The target is a 1-acyl-sn-glycerol-3-phosphate acyltransferase from Nitrospirota, an enzyme of phospholipid synthesis. The site consists of a helical surface rich in charged residues and a neighbouring loop, and the binder is a 113-residue nanobody. All structures and binding effects described here are computed predictions, and none has been measured.

Target sequence: MQVMFRFLNRVNHLVCRVIFRLVSPPSPPLPEAGPVILVSNHVSFSDPLVLLATAGRPIRFLIAREIYERPRLRWVFRACNCIPLSRGTSDVGAVRAALSALRSGDVVGIFPEGGILKHREESGHLGVGYLALKTGAPIVPASISWDKPRPLTLLGTLLKPGKAVVRYGTPIVVEPDPRPGSEEILAMTRSVMDRIKDLERCSA

Starting nanobody: QVQLQESGGGLVQPGGSLRLSCAASGTISSNNFLGWYRQAPGKERELVASILRRGTILYAESVEGRFTISRDNVKNTLYLQMNSLKPEDTAMYYCRDLVTDSWGQGTQVTVSS

In silico complex, binder last:
Amino acid sequence: MQVMFRFLNRVNHLVCRVIFRLVSPPSPPLPEAGPVILVSNHVSFSDPLVLLATAGRPIRFLIAREIYERPRLRWVFRACNCIPLSRGTSDVGAVRAALSALRSGDVVGIFPEGGILKHREESGHLGVGYLALKTGAPIVPASISWDKPRPLTLLGTLLKPGKAVVRYGTPIVVEPDPRPGSEEILAMTRSVMDRIKDLERCSA
Amino acid sequence: QVQLQESGGGLVQPGGSLRLSCAASGTISSNNFLGWYRQAPGKERELVASILRRGTILYAESVEGRFTISRDNVKNTLYLQMNSLKPEDTAMYYCRDLVTDSWGQGTQVTVSS
Repeated sequence: MQVMFRFLNRVNHLVCRVIFRLVSPPSPPLPEAGPVILVSNHVSFSDPLVLLATAGRPIRFLIAREIYERPRLRWVFRACNCIPLSRGTSDVGAVRAALSALRSGDVVGIFPEGGILKHREESGHLGVGYLALKTGAPIVPASISWDKPRPLTLLGTLLKPGKAVVRYGTPIVVEPDPRPGSEEILAMTRSVMDRIKDLERCSA
Repeated sequence: QVQLQESGGGLVQPGGSLRLSCAASGTISSNNFLGWYRQAPGKERELVASILRRGTILYAESVEGRFTISRDNVKNTLYLQMNSLKPEDTAMYYCRDLVTDSWGQGTQVTVSS
């Protein structure tokens, strides 16, 4: 598992430099240790690869279960310790796994504009606001841009050359609340989403 | 219901300072869920700064280090201290309740030489 992850990570760094001509930040974008909620816009299936190549730490992404369980890709998602997430408003296992990852000091990656997470953030149970308030983990926003529109297929986007630019914002310090109310979760979520929109505009 | 009234806008030269105020009334036992937004002509309304109940503060990248959000729970007032103002900061500034999604009428800030 760990050897496979290191191999995959080395391959990914090479692919991102050569195929995506990746432009990364000049300094480490995440706190060196401790939990982080990494939140990014999502414009391509290649976005997780670009974040893995620039963050400087392993990232445990929340990913749709139907993608996680694809036979040809499952071993990759397991090697990266991804967290599968089912459709609907109740996935106690995914919530527990995400909280456990953050409490263990891991980086959890979230694409809130993805269909599953967008729906859940409107319900207030699993998303940036809840995870941040429940754990006190800092939120690091990120913006990914590409020089050209990306293919809509997994294989097409992984193999098509392009230029990726990743920007990371200043970490947002979060005061934890062991029982966050729905009002506080909503306010946090709105603020973070608006912060990501601001970061996208600065990336222009 | 919460009602929001902004004040403190005006005309200022580049490099100058302004302090915006947002007086919140009605059911405002918690000023912890307020934020400042701005809208320049021809642009979408964008986040400037927000403050949450336990002191979590978010700033837009463009204003970090220059603007400071704060609140006075005794007066039920939210403040935005704007220093080192630039012409790009020219906009209508709005106070927003992040829970009810309520907005004030706005106060104009104009930065020009």

Residues are numbered sequentially along each chain, not by an antibody scheme. In the starting model, the binder's CDR2 reaches the target loop around Glu175, while all three CDRs and part of the framework meet the helical stretch from Glu183 to Cys202.

## Mutant 1: L34M and G55R

Together, L34M and G55R are predicted to stabilize the complex relative to the starting design. Binder position 34 in CDR1 has no persistent target contact as either leucine or methionine. In CDR2, Arg55 grazes the target's Val173 and Glu175, which glycine did not reach. Elsewhere, binder Glu46 gains a salt bridge to target Arg201, and binder Leu52 loses its packing against target Ala187. Extra positive charge may suit the acidic loop, but neither mutation can be credited alone. Both are carried forward.

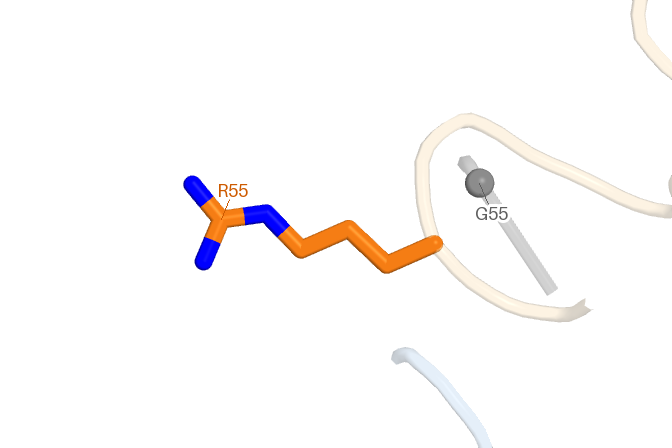
The G55R site, with the old side chain gray and the new one orange; target residues, blue in close-ups, are too distant to be drawn here. Here and below, any dashes link polar atoms that lie close in one sampled model; the text goes by what most predictions agree on, which may be fewer bonds.

## Mutant 2: F33V

The F33V mutant is predicted to bind far more weakly than the best design so far. In CDR1, Phe33 rests against Glu184 and Ala187 of the target helix, whereas with valine the binder cannot be placed reliably. The short, branched side chain probably cannot cover the same surface as the ring, and Phe33 stays.

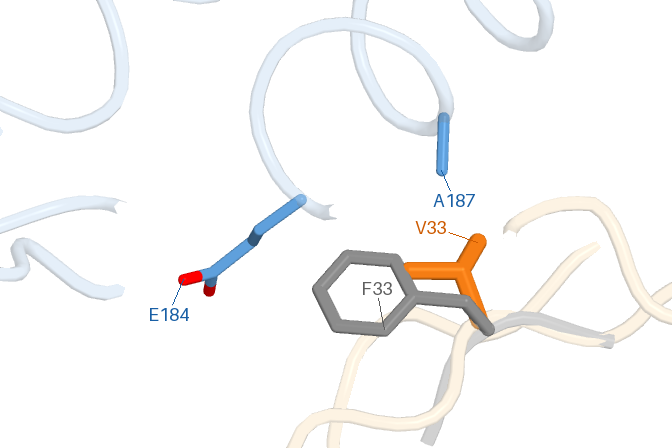
F33V beside target Glu184 and Ala187.

## Mutant 3: L98W

L98W is expected to hurt considerably. Leu98 in CDR3 lies against target Ala187, and its backbone hydrogen-bonds to target Arg190. Tryptophan yields no dependable model of the complex, perhaps because the indole is too bulky so close to the helix. Leucine is retained.

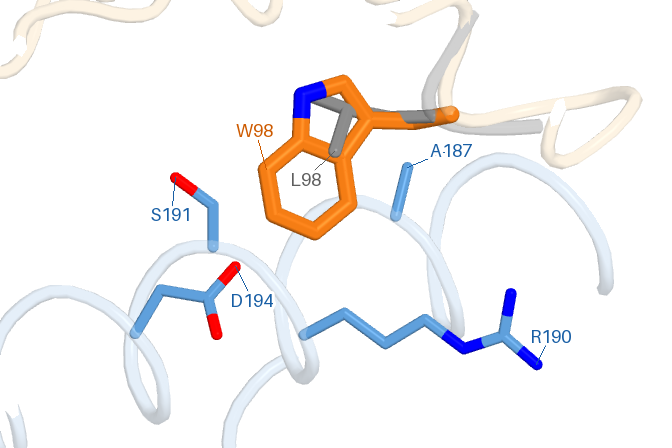
L98W with target Ala187, Arg190, Ser191 and Asp194.

## Mutant 4: R53G

With R53G, the nanobody is predicted to bind more tightly. Arg53 in CDR2 forms salt bridges with target Asp177 and Glu184, and glycine makes no lasting contact, so the contacts do not explain the gain. Glycine may let the loop adopt a more relaxed conformation. This mutant becomes the best design so far.

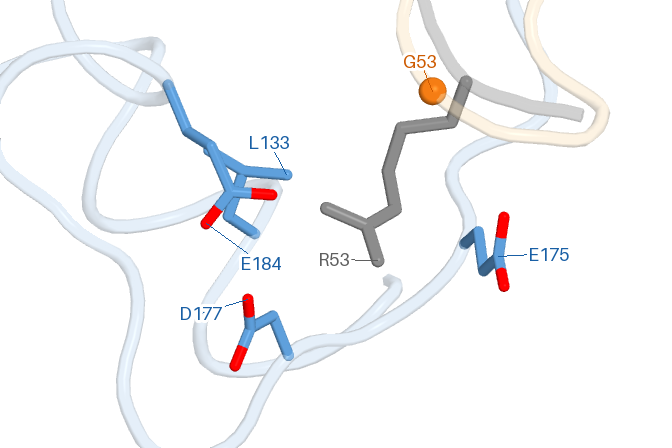
R53G near target Leu133, Glu175, Asp177 and Glu184.

## Mutant 5: T56W and L58R

Combining T56W and L58R in CDR2 is predicted to destabilize the complex severely. Binder Thr56 touches target Val173 and hydrogen-bonds to its backbone, while binder Leu58 nestles among target Ile172, Ser191 and Arg195. The mutant's binding geometry is uncertain. Tryptophan could crowd the target loop, or arginine could be repelled by Arg195, but these effects cannot be separated. Neither mutation is kept.

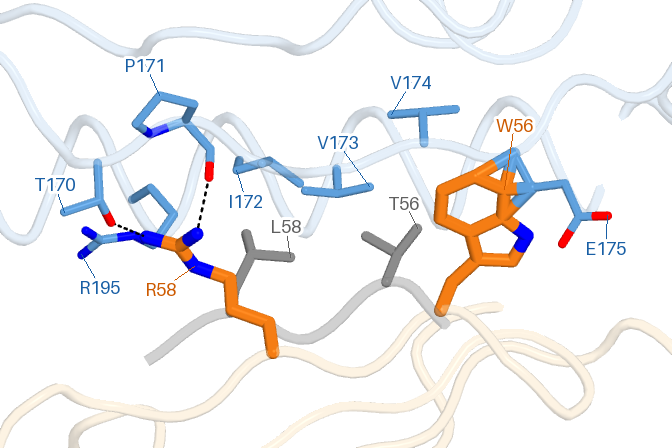
T56W and L58R with the target loop from Thr170 to Glu175, and target Arg195.

## Mutant 6: V99W

V99W is expected to hurt greatly. Val99 in CDR3 contacts target Glu183, and tryptophan keeps that contact while extending to Glu184. The wider contact does not account for the loss, although covering acidic side chains with a large ring may deprive them of water. Valine remains.

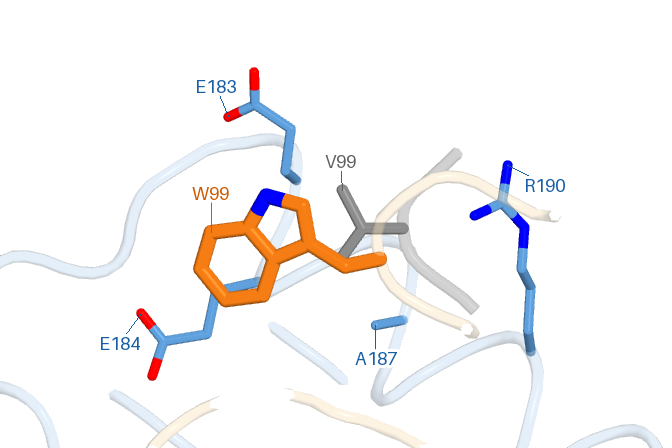
V99W alongside target Glu183, Glu184, Ala187 and Arg190.

## Mutant 7: D101I

The D101I mutant is predicted to bind more weakly and is set aside. Asp101 in CDR3 both leans on target Arg190 and forms a salt bridge with it, whereas isoleucine preserves only the packing. The close approach of like charges between binder Arg96 and Arg190 also disappears, but this apparently does not make up for the lost ion pair.

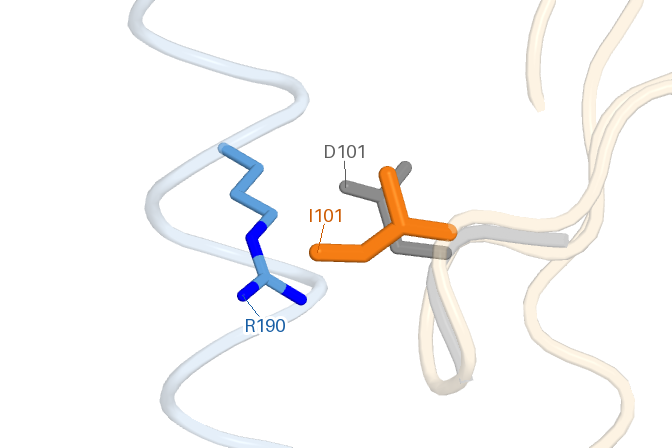
D101I next to target Arg190.

## Mutant 8: D101A

At the same position, D101A is predicted to destabilize the complex greatly. Alanine cannot form the salt bridge and only brushes target Arg190. Comparison with isoleucine suggests that charge and packing both contribute, since losing both costs more than losing the charge alone. The binder keeps Asp101.

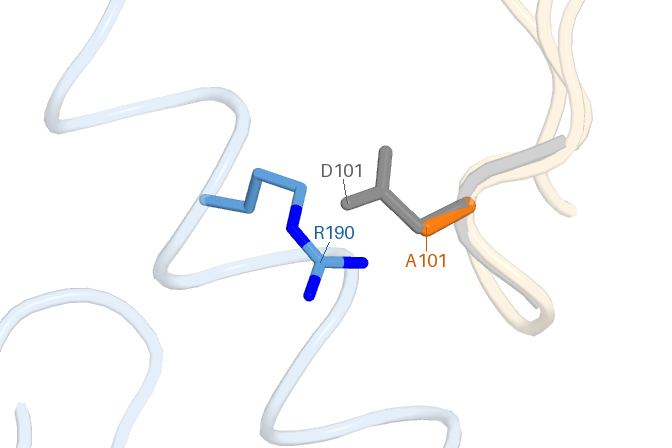
D101A next to target Arg190.

## Mutant 9: G53Y

G53Y is expected to hurt badly. Binder Gly53 has no regular partner on the target, yet tyrosine here leaves the complex without a trustworthy model. Because glycine outperforms both arginine and tyrosine, this part of CDR2 probably benefits from small size or backbone freedom. Gly53 is kept.

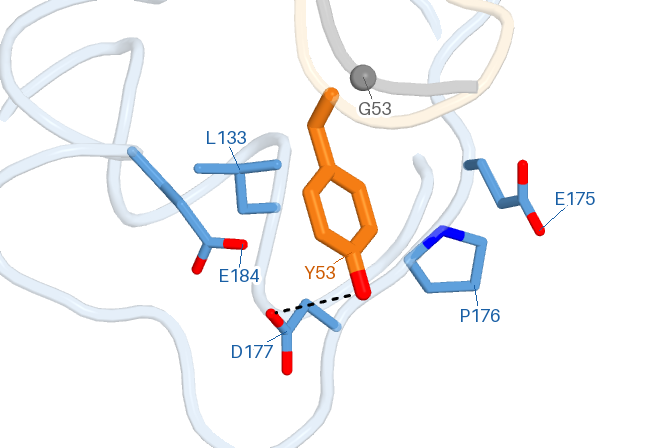
G53Y near target Leu133, Glu175, Pro176, Asp177 and Glu184.

## Mutant 10: F33I

With F33I, the design is predicted to bind much more weakly. As with valine, removing the ring that covers target Glu184 and Ala187 leaves the binder's placement unresolved. Hydrophobicity alone seems insufficient, and the reach or flat face of Phe33, which is retained, may be what matters.

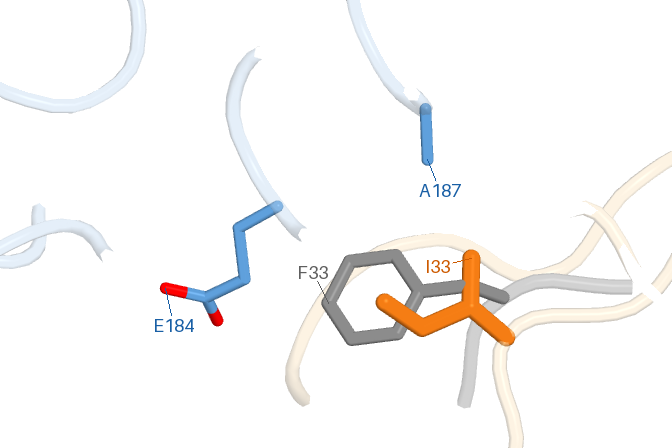
F33I beside target Glu184 and Ala187.

## Mutant 11: L58N and V99D

The pair L58N and V99D is predicted to destabilize the complex strongly and is discarded. Binder Leu58 normally sits against target Ile172, Ser191 and Arg195, and binder Val99 against target Glu183, but no reliable arrangement emerges for the mutant. Asparagine may be too polar for Ile172, and aspartate may repel Glu183. Either or both could be responsible.

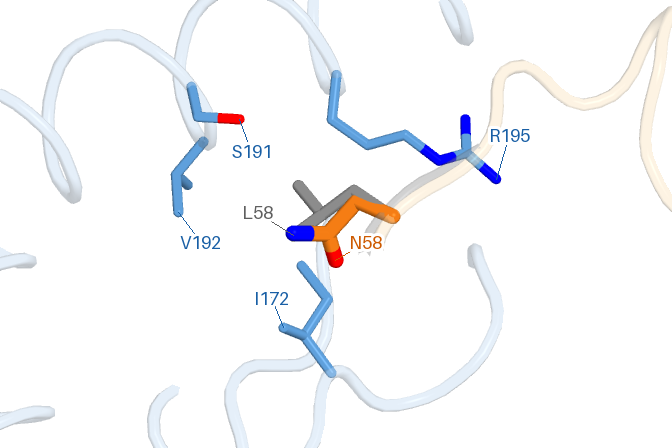
L58N, laid onto the earlier design's pose, with target Ile172, Ser191, Val192 and Arg195.

## Mutant 12: S50Y

S50Y is expected to hurt severely. The small hydroxyl side chain of Ser50 in CDR2 hydrogen-bonds to target Ser191, and with tyrosine the binding mode becomes uncertain. Tyrosine holds its hydroxyl much farther from the backbone, on a ring that probably does not fit against the helix. Serine stays.

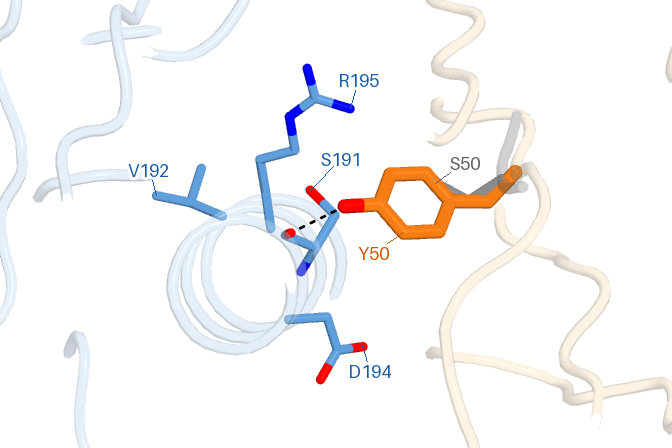
S50Y with target Ser191, Val192, Asp194 and Arg195.

## Mutant 13: R96W

The R96W mutant is predicted to bind far more weakly. Arg96 in CDR3 forms a salt bridge with target Asp194, although it also lies near the positive target Arg190. Tryptophan removes the charge and gives no credible placement of the binder. The attraction to Asp194 may outweigh the repulsion, or the ring may simply fit poorly. Arg96 is retained.

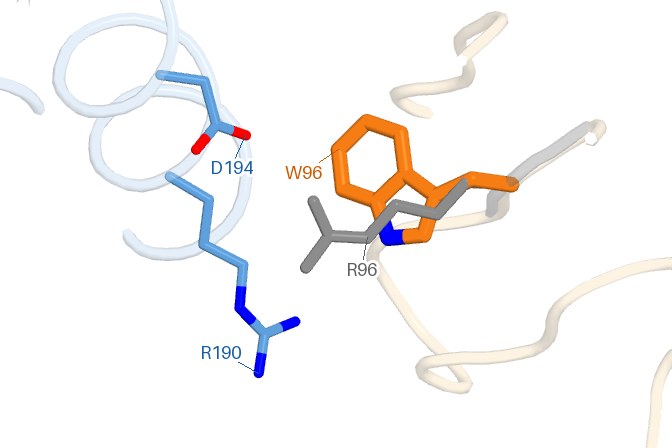
R96W, superimposed on the earlier design's pose, with target Arg190 and Asp194.

## Mutant 14: S50Q and R96K

Introducing S50Q with R96K is predicted to destabilize the complex substantially. Locally, binder Gln50 still hydrogen-bonds to target Ser191 and now packs against it, and binder Lys96 pairs with target Asp194 without approaching Arg190. Farther away, however, the binder loses the salt bridge from Glu46 to target Arg201, the packing of Leu47 on target Asp194, and the backbone hydrogen bond from Tyr59 to target Arg195. The longer glutamine might shift the binder, but lysine could also contribute. Both mutations are dropped.

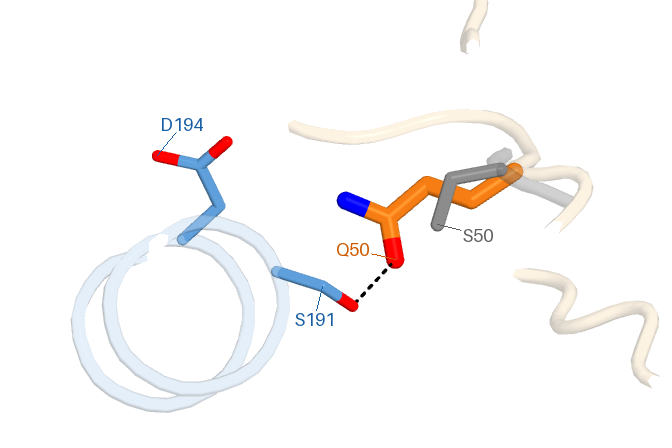
S50Q with target Ser191 and Asp194.

## Mutant 15: L58I

L58I is expected to help. In CDR2, isoleucine meets the same target residues as leucine: Ile172, Ser191 and Arg195. The unchanged partners offer no explanation, though branching closer to the backbone may give a better fit between loop and helix while keeping the position nonpolar. The mutation joins the best design so far.

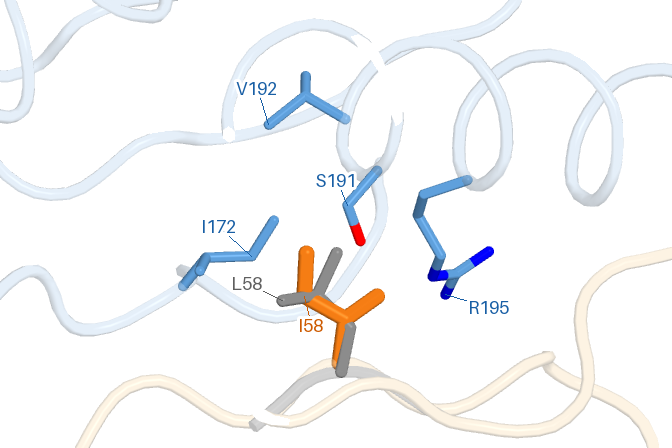
L58I among target Ile172, Ser191, Val192 and Arg195.

## Mutant 16: L98E

With L98E, the nanobody is predicted to bind much more weakly. Glutamate preserves the backbone hydrogen bond to target Arg190 but gives up leucine's contact with Ala187. Packing is also lost between binder Tyr37, Thr56 and Asp101 and target Asp194, Val173 and Arg190, respectively. A carboxylate is probably a poor match for the methyl group of Ala187, and Leu98 stays.

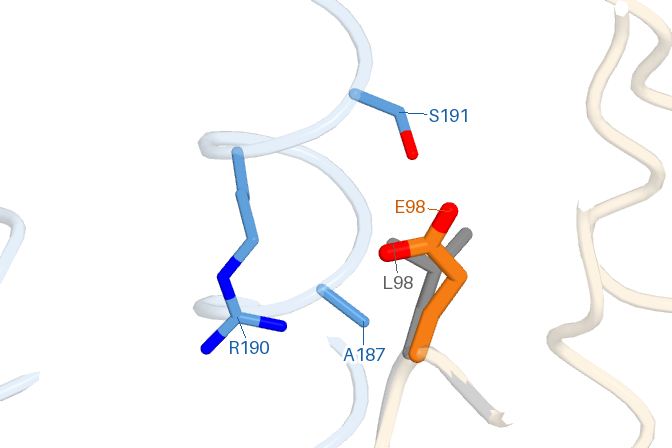
L98E with target Ala187, Arg190 and Ser191.

## Mutant 17: L98W

L98W, now made in the design carrying Ile58, is predicted to destabilize the complex. Tryptophan lies against target Ala187 and Arg190 but lacks leucine's backbone hydrogen bond. Binder Arg96 also loses its salt bridge to target Asp194, and binder Val99 and Asp101 no longer pack against target Glu183 and Arg190, respectively. The bulky ring appears to displace its CDR3 neighbours, and the mutation is not adopted.

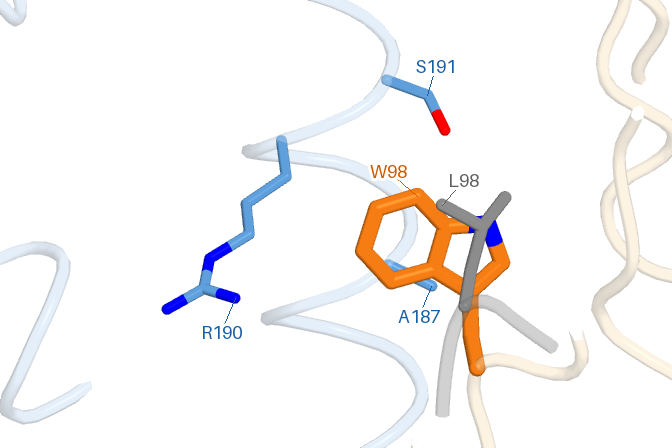
L98W with target Ala187, Arg190 and Ser191.

## What the predictions favor

The best design overall is mutant 15, which carries L34M, R53G, G55R and L58I and is predicted to bind far more tightly than the starting nanobody.

Final sequence: QVQLQESGGGLVQPGGSLRLSCAASGTISSNNFMGWYRQAPGKERELVASILGRRTIIYAESVEGRFTISRDNVKNTLYLQMNSLKPEDTAMYYCRDLVTDSWGQGTQVTVSS

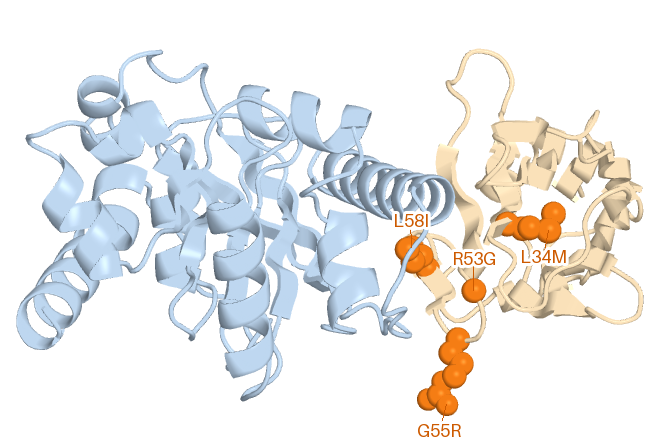
The final complex, with the target pale blue, the binder pale orange and the side chains that differ from the start as orange spheres.

Along the target helix, the predictions favor closely fitted nonpolar side chains on the binder: aromatic Phe33 over Glu184 and Ala187, Leu98 on Ala187, compact Val99 beside Glu183, and Ile58 where the helix meets Ile172. Among these lie polar pairings, with the binder's small Ser50 facing target Ser191, its positive Arg96 facing Asp194, and its negative Asp101 facing Arg190. Binder framework residues Tyr37, Glu46, Leu47 and Glu61 extend the modelled interface from target Asp194 to Cys202, although no mutation tests them. At the target loop, binder Arg54 pairs with Glu175 and binder Thr56 hydrogen-bonds to the backbone, while glycine is the preferred residue of those tried at position 53.

The predictions disfavor replacing the ring at binder position 33 with a branched aliphatic group, removing the acid at 101, placing an acid at 98, or introducing large aromatic residues at 50, 53, 96, 98 or 99. On this surface, matching size and charge is expected to help more than adding bulk.